# Antibody Fv design against a Fretibacterium toxin-antitoxin repressor

The target is the cytotoxic translational repressor of a toxin-antitoxin stability system from Fretibacterium.

Target sequence: MMWTVTVMPTAEKQLARIPNPDKGRILAAIVALEDGIEGRDVRPLAGGRDYRLRVGKWRVLMDVDDENLAIYINRVGPRGDVYK

Starting Fv, numbered sequentially along each chain: VH: QVQLVESGAEVKKPGSSVKVSCKASGGSLNDRPVSWVRQAPGQGPEWMGGIIPIVDITKYAPKFQGRVTITADDFAGTVYMELSSLRSEDTAMYYCAKSAGFIFTYYIDVWGKGTTVTVSS VL: QSVLTQPPSVSAAPGQKVTISCSGSSSNIGRGDVSWYQQLPGTAPKLLIYDNNKRPSGIPDRFSGSKSGTSATLGITGLQTGDEADYYCGTYDPSSSTPYVFGGGTKLTVL

Computed backbone of the complex, before any changes:
């Protein structure tokens, strides 16, 4: 079962500023979400459909839409900054 | 702005293979999806497959699965597409194309100039 | 054939306005963003509209795009003879293994 993964404009800008090799690791983890979130380092955020994917020191905030099999990557950043 | 140039036109016999290269100037393709899209005469574009070079992740359209192989060299200077078991229906203009985003589900912003592959006996 | 449906041709006089439709489904245009490409005779496609209604730098504002439900529309005003081209819509299609799909194209004639 294939999930559609979309990187939203804010996350695009944030990811563009991240140097390799971290950018590559984050991209690989984002593409892997096409297989779903099961078995990945993902945790729900309080009060919703928002989830956090951990990639080393980086956090990926996402909205998971089970009904449409879609994942929207909303923010990418270091632990302390990503939630703002 | 990045510009894309495919390798030169090819004339091939049915049953053979063709390998087309795509080079970028004015930027790097390393962290962006690079797609191969073909266009038969009088037809719309048809996506064949693509690669994200920095992570070596490929996708192929089901129509071409098993016949197409897309690769990139280690320095992300060149992306290749090889199409095997050629048929006359494979006669088309072939484009490499760059996505504006970091993954395949995003629009294509730059197309190469295209190269013709002609399959005839 | 094409997942996205476009009229095969449209025409209008110089200075006039045309619209070009693109019909898809709830699984592609209904959920995704639409791009439009211009292909002048003998050339490669060129990005004209992205994210449904945005123009890249260098595209004049007489080109516009919109999306409603499962359909998209390209609008061209102040038609010029240099606008004669084939026009293609494109979007992603999460209901298929093909990440990106295109329309069959619309030939614009300016007479």
């Amino acid at each position: 079962m294939m999930w559609t993964v979309t990187v939203m404009p804010t996350a695009e800008k944030q990811l563009a500023r991240i140097p390799n090799p971290d950018k590559g690791r984050i991209l690989a983890a984002i593409v892997a979400l096409e297989d779903g979130i099961e078995g990945r380092d993902v945790r729900p955020l309080a009060g919703g459909r928002d989830y956090r994917l951990r990639v080393g020191k980086w956090r990926v905030l996402m909205d998971v839409d089970d009904e449409n099999l879609a994942i929207y990557i909303n923010r990418v950043g270091p632990r302390g900054d990503v939630y703002k | 702005q990045v510009q894309l140039v495919e390798s030169g036109a090819e004339v091939k016999k049915p049953g053979s293979s063709v390998k087309v290269s795509c080079k970028a100037s004015g930027g790097s393709l390393n962290d962006r999806p690079v797609s191969w899209v073909r266009q038969a005469p009088g037809q719309g574009p048809e996506w064949m497959g693509g690669i994200i070079p920095i992570v070596d992740i490929t996708k192929y359209a089901p129509k071409f699965q098993g016949r197409v192989t897309i690769t990139a060299d280690d320095f992300a200077g060149t992306v290749y597409m090889e199409l095997s078991s050629l048929r006359s229906e494979d006669t088309a203009m072939y484009y490499c194309a760059k996505s504006a985003g970091f993954i395949f589900t995003y629009y294509i912003d730059v197309w190469g100039k295209g190269t013709t592959v002609t399959v005839s006996s | 054939q094409s997942v996205l449906t476009q009229p095969p041709s449209v025409s209008a006089a110089p200075g006039q306005k045309v619209t070009i439709s693109c019909s898809g489904s709830s699984s592609n245009i209904g959920r995704g963003d639409v791009s439009w490409y211009q292909q002048l005779p003998g050339t490669a496609p060129k990005l004209l509209i992205y994210d449904n209604n945005k123009r890249p730098s260098g595209i004049p504002d007489r080109f516009s795009g919109s999306k409603s439900g499962t359909s998209a529309t390209l609008g061209i005003t102040g038609l010029q003879t240099g606008d004669e081209a084939d026009y293609y819509c494109g979007t992603y299609d999460p209901s298929s293994s093909t990440p990106y799909v295109f329309g069959g194209g619309t030939k614009l004639t300016v007479l």

All structures and binding effects described here are computed, and none is measured.

Mutant 1. VH Phe102→Trp with VL Tyr92→Phe is predicted to be unfavorable for binding, so the starting design remains the baseline. In CDR-H3, Phe102 lies against target Glu12, Leu15, Ala16 and Leu27. Trp keeps these contacts and adds target Val7, while Phe92 in CDR-L3 rests on target Thr4 just as Tyr did. The contacts do not explain the decline, which could come from either the bulkier ring or the missing hydroxyl.

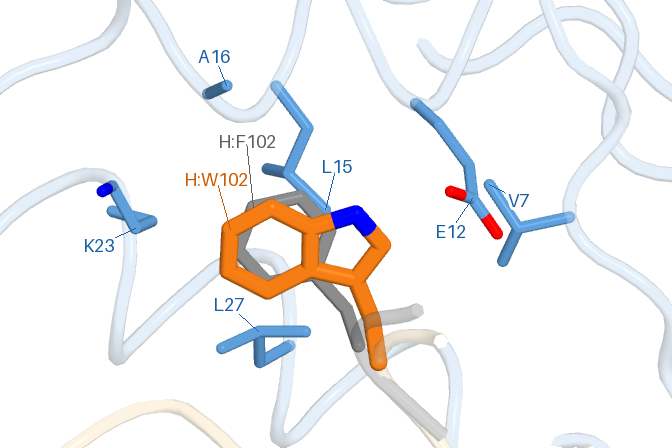
VH Phe102→Trp, with the old side chain in gray, the new one in orange, and target Val7, Glu12, Leu15, Ala16, Lys23 and Leu27 in blue. Dashes in these pictures mark polar contacts in a single prediction; only those that persist from model to model count as bonds in the text.

Mutant 2. VL Tyr92→Asp is an affinity-reducing change in the modelled complex and is not kept. The Tyr ring sits against target Thr4, which the short, charged Asp only grazes. VH Tyr106 gains packing on target Val7, but this does not compensate. Since the edit stands alone, the cost belongs to position 92 and probably reflects the loss of the ring's surface.

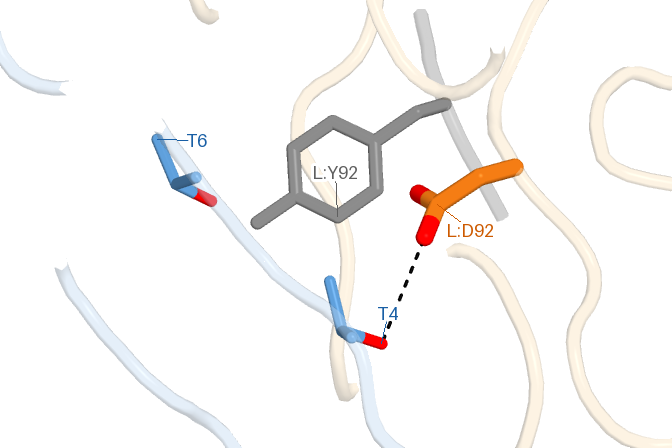
VL Tyr92→Asp, shown with target Thr4 and Thr6.

Mutant 3. Once VH Lys59→Glu and VH Phe102→Val are made, the predicted interaction is severely undermined, and the baseline stands. In the baseline, Lys59 in CDR-H2 forms a salt bridge with target Glu34, and Phe102 covers the patch around target Leu15. The mutant has no reliable pose, so its contacts cannot be read. Glu59 would face a like charge and Val102 would cover less surface, and either could be responsible.

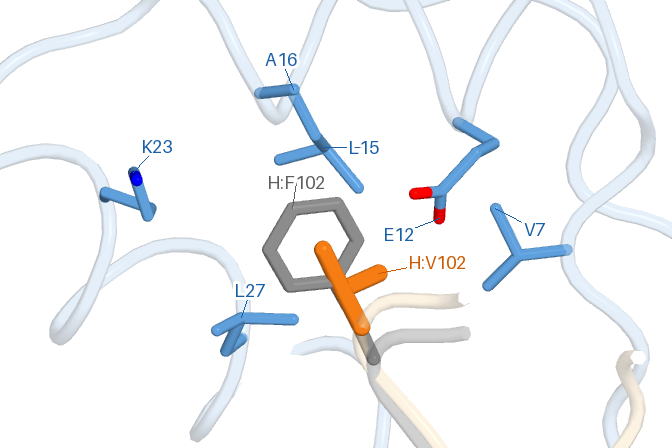
VH Phe102→Val, shown with target Val7, Glu12, Leu15, Ala16, Lys23 and Leu27.

Mutant 4. With VH Ile103→Asn applied, binding is expected to be greatly reduced, and the edit is dropped. Ile103 in CDR-H3 presses against Val5 and Val7 on a target strand, whereas the Asn mutant cannot be placed on the target with confidence. Asn is close to Ile in size, but its amide needs hydrogen-bond partners that valine side chains cannot supply. This single edit suggests that the site needs a nonpolar residue.

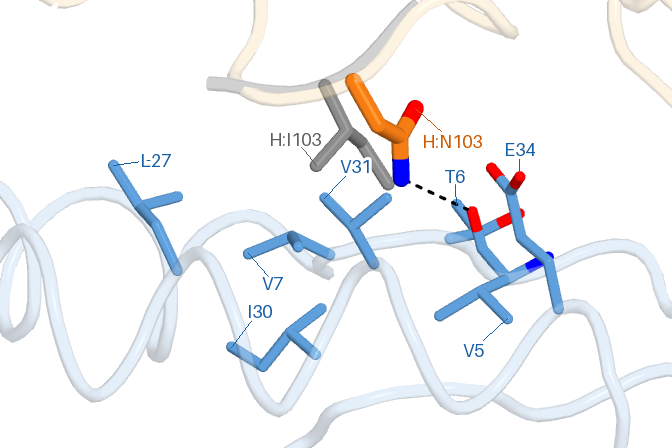
VH Ile103→Asn, shown with target Val5, Val7, Leu27, Ile30, Val31 and Glu34.

Mutant 5. VH Ile52→Trp with VL Arg31→Tyr is computed to be strongly unfavorable, leaving the baseline unchanged. Both original residues make only glancing contact, Ile52 in CDR-H2 with target Val31 and Arg31 in CDR-L1 with target Asn68. With aromatic rings at both positions, no dependable pose emerges. Crowding is possible, but such light starting contacts say little about the cause.

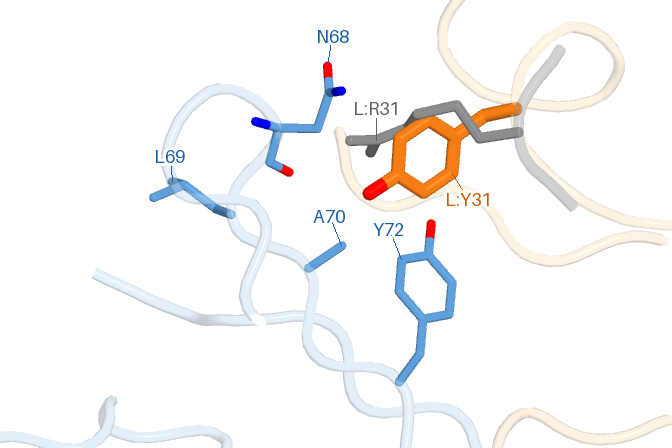
VL Arg31→Tyr, laid onto the earlier design's pose, with target Asn68, Leu69, Ala70 and Tyr72.

Mutant 6. The VH Lys59→Glu and VH Phe102→Ile variant is predicted to reduce affinity sharply and is discarded. It gives up the salt bridge to target Glu34 and the ring against target Leu15 and Ala16, and again the pose is unresolved. Ile is larger than the Val of mutant 3 yet brings no rescue. Because both mutants carry Glu59, the charge reversal cannot be separated from the loss of the ring.

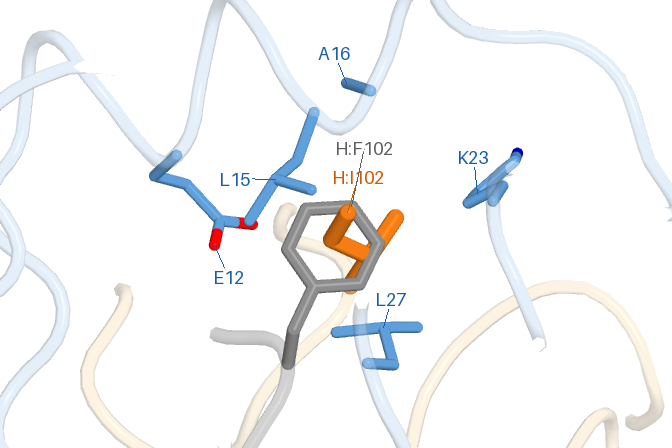
VH Phe102→Ile, shown with target Glu12, Leu15, Ala16, Lys23 and Leu27.

Mutant 7. Once VH Ile54→Leu and VH Tyr106→Lys are made, the modelled interaction is greatly strengthened, and this mutant becomes the baseline. Ile54 in CDR-H2 rests on target Gly24, while Leu, which branches farther from the backbone, also reaches target Asn20 and Lys23. In CDR-H3, Tyr106 skims target Val7, and Lys skims both Val7 and Glu12, bringing a positive charge near that acid. VH Val55 gains packing on target Leu27 as VH Phe102 loses it, and VH Arg32 gives up its salt bridge to target Glu12. Broader packing and favorable charge are both plausible contributors, though neither edit is tested alone.

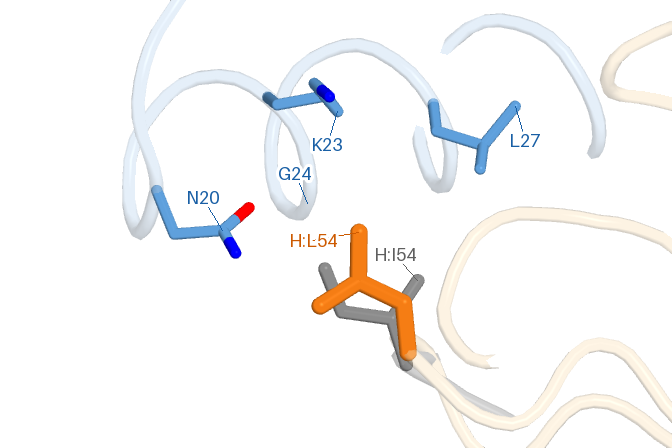
VH Ile54→Leu, shown with target Asn20, Lys23, Gly24 and Leu27.

Mutant 8. With VH Phe102→Val and VL Arg31→Glu applied, predicted binding falls steeply, and neither edit is kept. Val102 still touches target Glu12, forms a backbone hydrogen bond to it and picks up target Val7 and Leu27, but it leaves target Leu15 and Ala16. In this baseline, Arg31 donates a hydrogen bond to the backbone of target Asn68, whereas Glu31 makes no lasting contact. A carboxylate cannot replace Arg as a donor, so both the lost bond and the uncovered helix may matter.

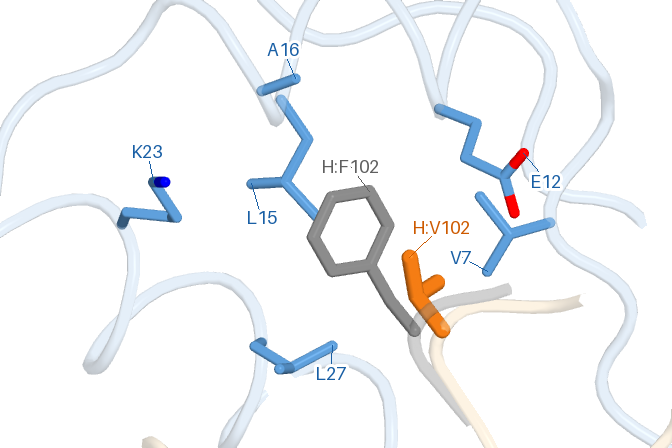
VH Phe102→Val, shown with target Val7, Glu12, Leu15, Ala16, Lys23 and Leu27.

Mutant 9. VH Phe102→Glu with VL Tyr92→Trp is predicted to be highly unfavorable, and the baseline holds. Glu102 forms a salt bridge with target Lys23 and touches target Leu27, but abandons the packing on target Glu12, Leu15 and Ala16. Trp92 keeps the contact with target Thr4. VH Ile57 gains target Ala28, while VH Val55 loses target Leu27 and Ala28. The new ion pair probably cannot repay the lost nonpolar packing, although Trp92 may share the cost.

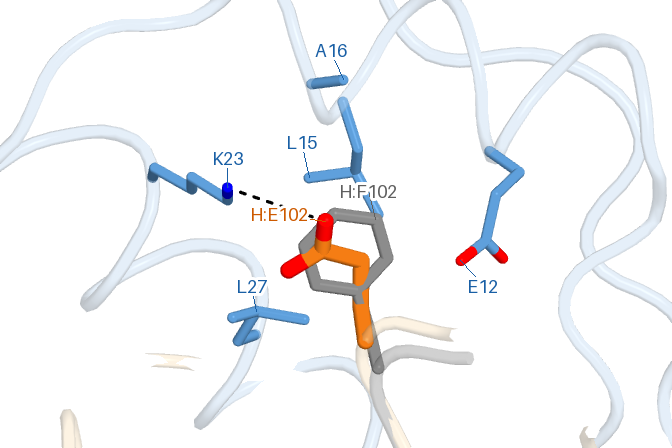
VH Phe102→Glu, shown with target Glu12, Leu15, Ala16, Lys23 and Leu27.

Mutant 10. VL Pro94→Ser is an affinity-enhancing change in the computed complex and joins the baseline. Pro and Ser at this CDR-L3 position both just brush target Thr4, and the only new packing is between VH Ile57 and target Ala28. The edit is isolated, but its local contacts do not account for the gain. Ser frees the backbone and offers a small hydroxyl, which may let the loop settle more easily.

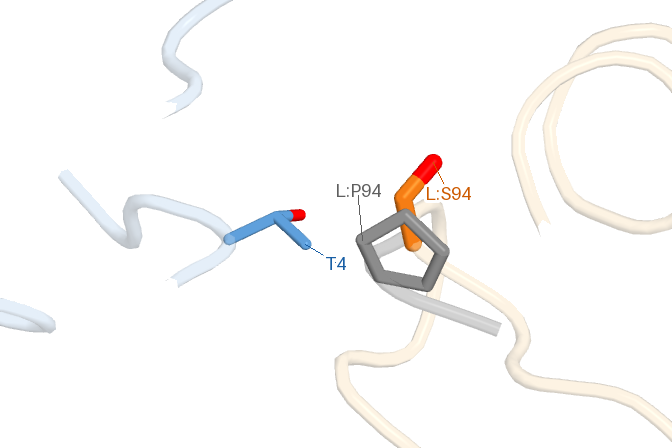
VL Pro94→Ser, shown with target Thr4.

Mutant 11. Once VH Phe102→Tyr and VL Pro99→Gly are made, the predicted interaction is strengthened, and both edits enter the baseline. Tyr102 preserves the ring's packing on target Glu12, Leu15 and Ala16 and regains target Leu27. Neither Pro nor Gly at CDR-L3 position 99 holds a contact with the target. Elsewhere, VH Ile103 extends to target Ile30 and Val31, VL Arg31 hydrogen-bonds to the backbone of target Met2, and VL Tyr92 stops packing on target Thr4. These changes suggest a small reseating, which could arise from the new ring, the looser loop or both.

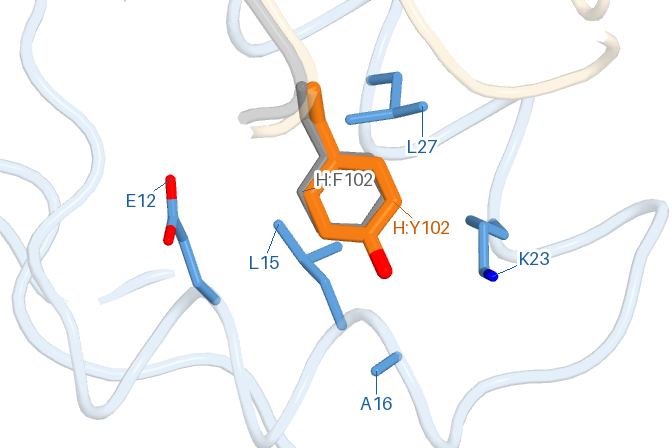
VH Phe102→Tyr, shown with target Glu12, Leu15, Ala16, Lys23 and Leu27.

Mutant 12. With VH Val55→Ala and VH Ile103→Leu applied, predicted binding is roughly maintained, and the baseline is retained. Val55 in CDR-H2 lies on target Gly24, whereas Ala meets target Leu27 and Ala28. Leu103 keeps target Val5, Val7 and Ile30 but loses Val31, and VH Tyr102 gains a hydrogen bond to the backbone of target Ala16. Set beside the Asn mutant, this suggests that position 103 tolerates a new shape if it stays large and nonpolar, though offsetting effects are possible.

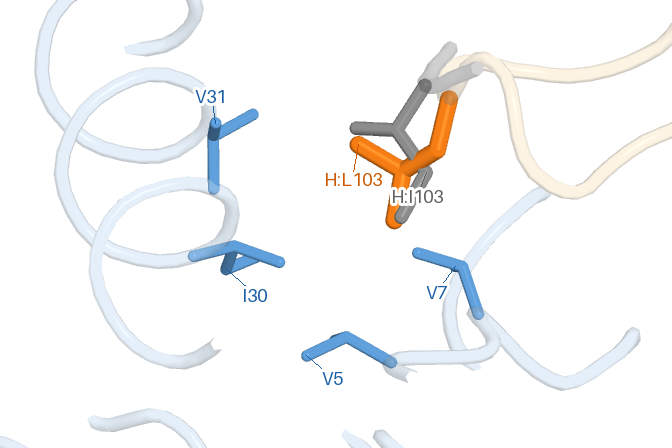
VH Ile103→Leu, shown with target Val5, Val7, Ile30 and Val31.

Mutant 13. VH Lys59→Val with VL Ser94→Tyr is strongly unfavorable in the prediction and is set aside. In the current baseline, Lys59 pairs with target Glu34, and Ser94 now both packs against and hydrogen-bonds to target Thr4. The mutant yields no trustworthy pose. Val cannot make the salt bridge and Tyr may be too large for the space beside Thr4, so removing the Lys is only one candidate cause.

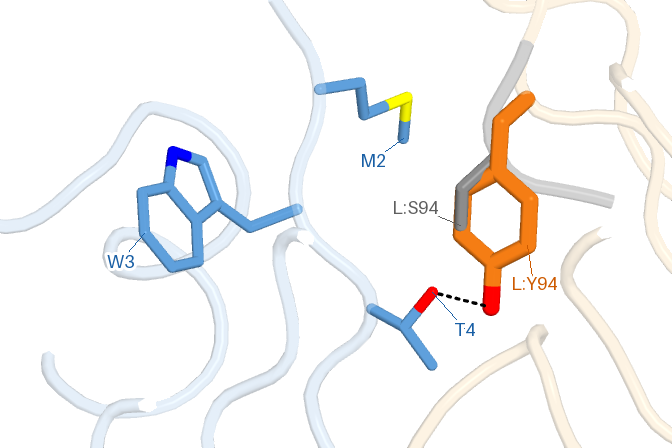
VL Ser94→Tyr, shown with target Met2, Trp3 and Thr4.

Mutant 14. The VL Arg31→His and VL Thr98→His variant lowers the modelled affinity and is not carried forward. Arg31 hydrogen-bonds to the backbones of target Met2 and Leu69 and lies against target Thr4 and Leu69. The shorter His only grazes target Thr4, Asn68 and Tyr72, while CDR-L3 position 98 makes no stable contact as either Thr or His. VH Ile103 loses target Ile30 and Val31, although VH Tyr102 gains a hydrogen bond to the backbone of target Ala16. The loss of Arg's reach and donor groups is the likeliest explanation, consistent with the Tyr and Glu mutants at this position.

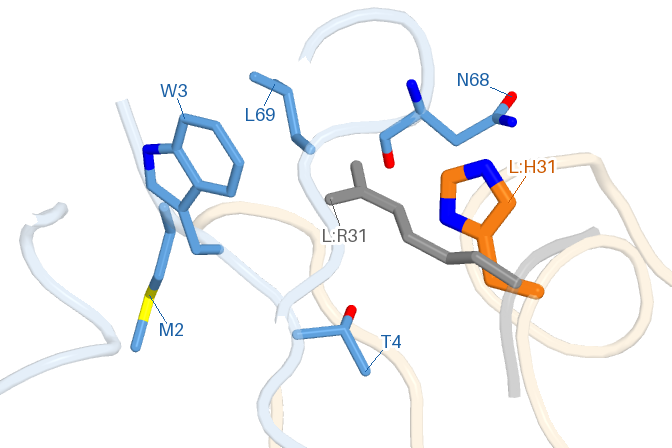
VL Arg31→His, shown with target Met2, Trp3, Thr4, Asn68 and Leu69.

Mutant 15. Once VH Ile103→Ala and VH Lys106→Arg are made, the computed interaction is badly undermined, and the baseline is unchanged. Ile103 fills the space among target Val5, Val7, Ile30 and Val31, while Ala makes only faint contact with target Val5 and Glu34. Lys106 forms a salt bridge with target Glu12 in this baseline, but Arg merely brushes target Val5 and Thr6. The pose shifts, bringing VH Asp31 against target Lys23 and VH Tyr102 against target Val7. VL Arg31 loses its hydrogen bonds to target Met2 and Leu69, and VL Tyr92 loses its bond to target Glu34. An underfilled hydrophobic site could explain the movement, though Arg106 may also contribute.

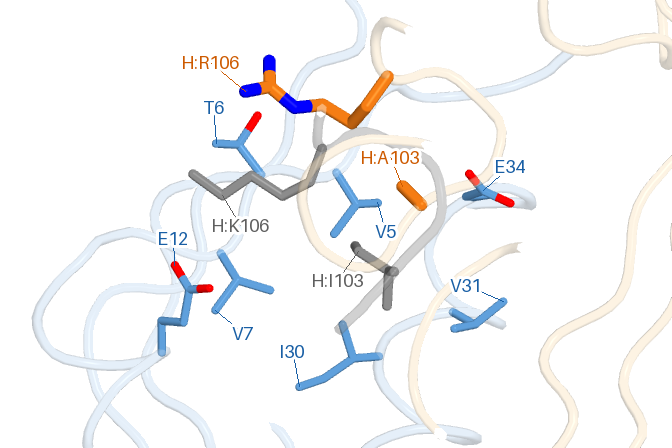
VH Ile103→Ala and VH Lys106→Arg, shown with target Val5, Thr6, Val7, Glu12, Ile30, Val31 and Glu34.

The best design is mutant 11, which carries VH Ile54→Leu, Phe102→Tyr and Tyr106→Lys together with VL Pro94→Ser and Pro99→Gly. It is predicted to bind far better than the starting Fv, and its interface is modelled with confidence.

Final sequence: VH: QVQLVESGAEVKKPGSSVKVSCKASGGSLNDRPVSWVRQAPGQGPEWMGGIIPLVDITKYAPKFQGRVTITADDFAGTVYMELSSLRSEDTAMYYCAKSAGYIFTKYIDVWGKGTTVTVSS VL: QSVLTQPPSVSAAPGQKVTISCSGSSSNIGRGDVSWYQQLPGTAPKLLIYDNNKRPSGIPDRFSGSKSGTSATLGITGLQTGDEADYYCGTYDSSSSTGYVFGGGTKLTVL

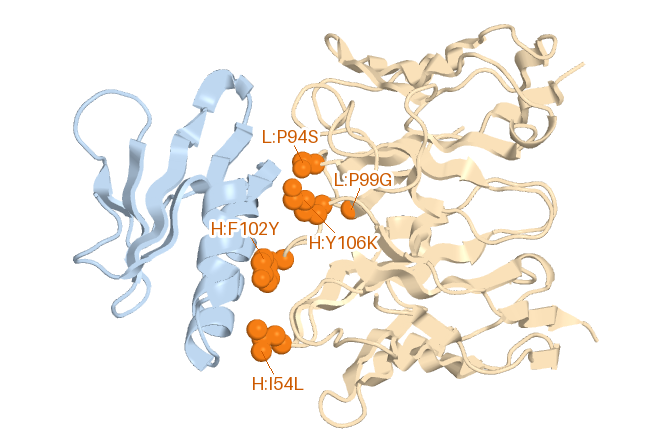
The whole final complex, with the target in pale blue, the binder in pale orange and the side chains that differ from the start as orange spheres.

For this target, the predictions favor a hydrophobic center supplied by CDR-H3. VH 103 suits Ile, or possibly Leu, against target Val5, Val7 and Ile30, and VH 102 suits Tyr or Phe over target Leu15 and Ala16. Beside them, VH Thr105 hydrogen-bonds to the backbone of target Val5. In CDR-H2, the aliphatic VH Leu54, Val55 and Ile57 cover the target surface from Asn20 to Val31.

Around this center, the favored design matches charges, pairing VH Lys59 with target Glu34, VH Lys106 with target Glu12 and VH Asp31 with target Lys23. The light chain supplies hydrogen bonds, from a long Arg at VL 31 to the target backbone, a small Ser at VL 94 to target Thr4, and Tyr at VL 92 to target Glu34. Gly at VL 99 accompanies these without steady contact of its own.

The clearest edits to avoid are Asn at VH 103 and Asp at VL 92, since each lowers predicted binding by itself. On the weaker evidence of paired edits, the predictions also disfavor Ala at VH 103, aliphatic, acidic or oversized residues at VH 102, bulky rings at VH 52 or VL 94, and replacing VH Lys59, VH Lys106 or VL Arg31.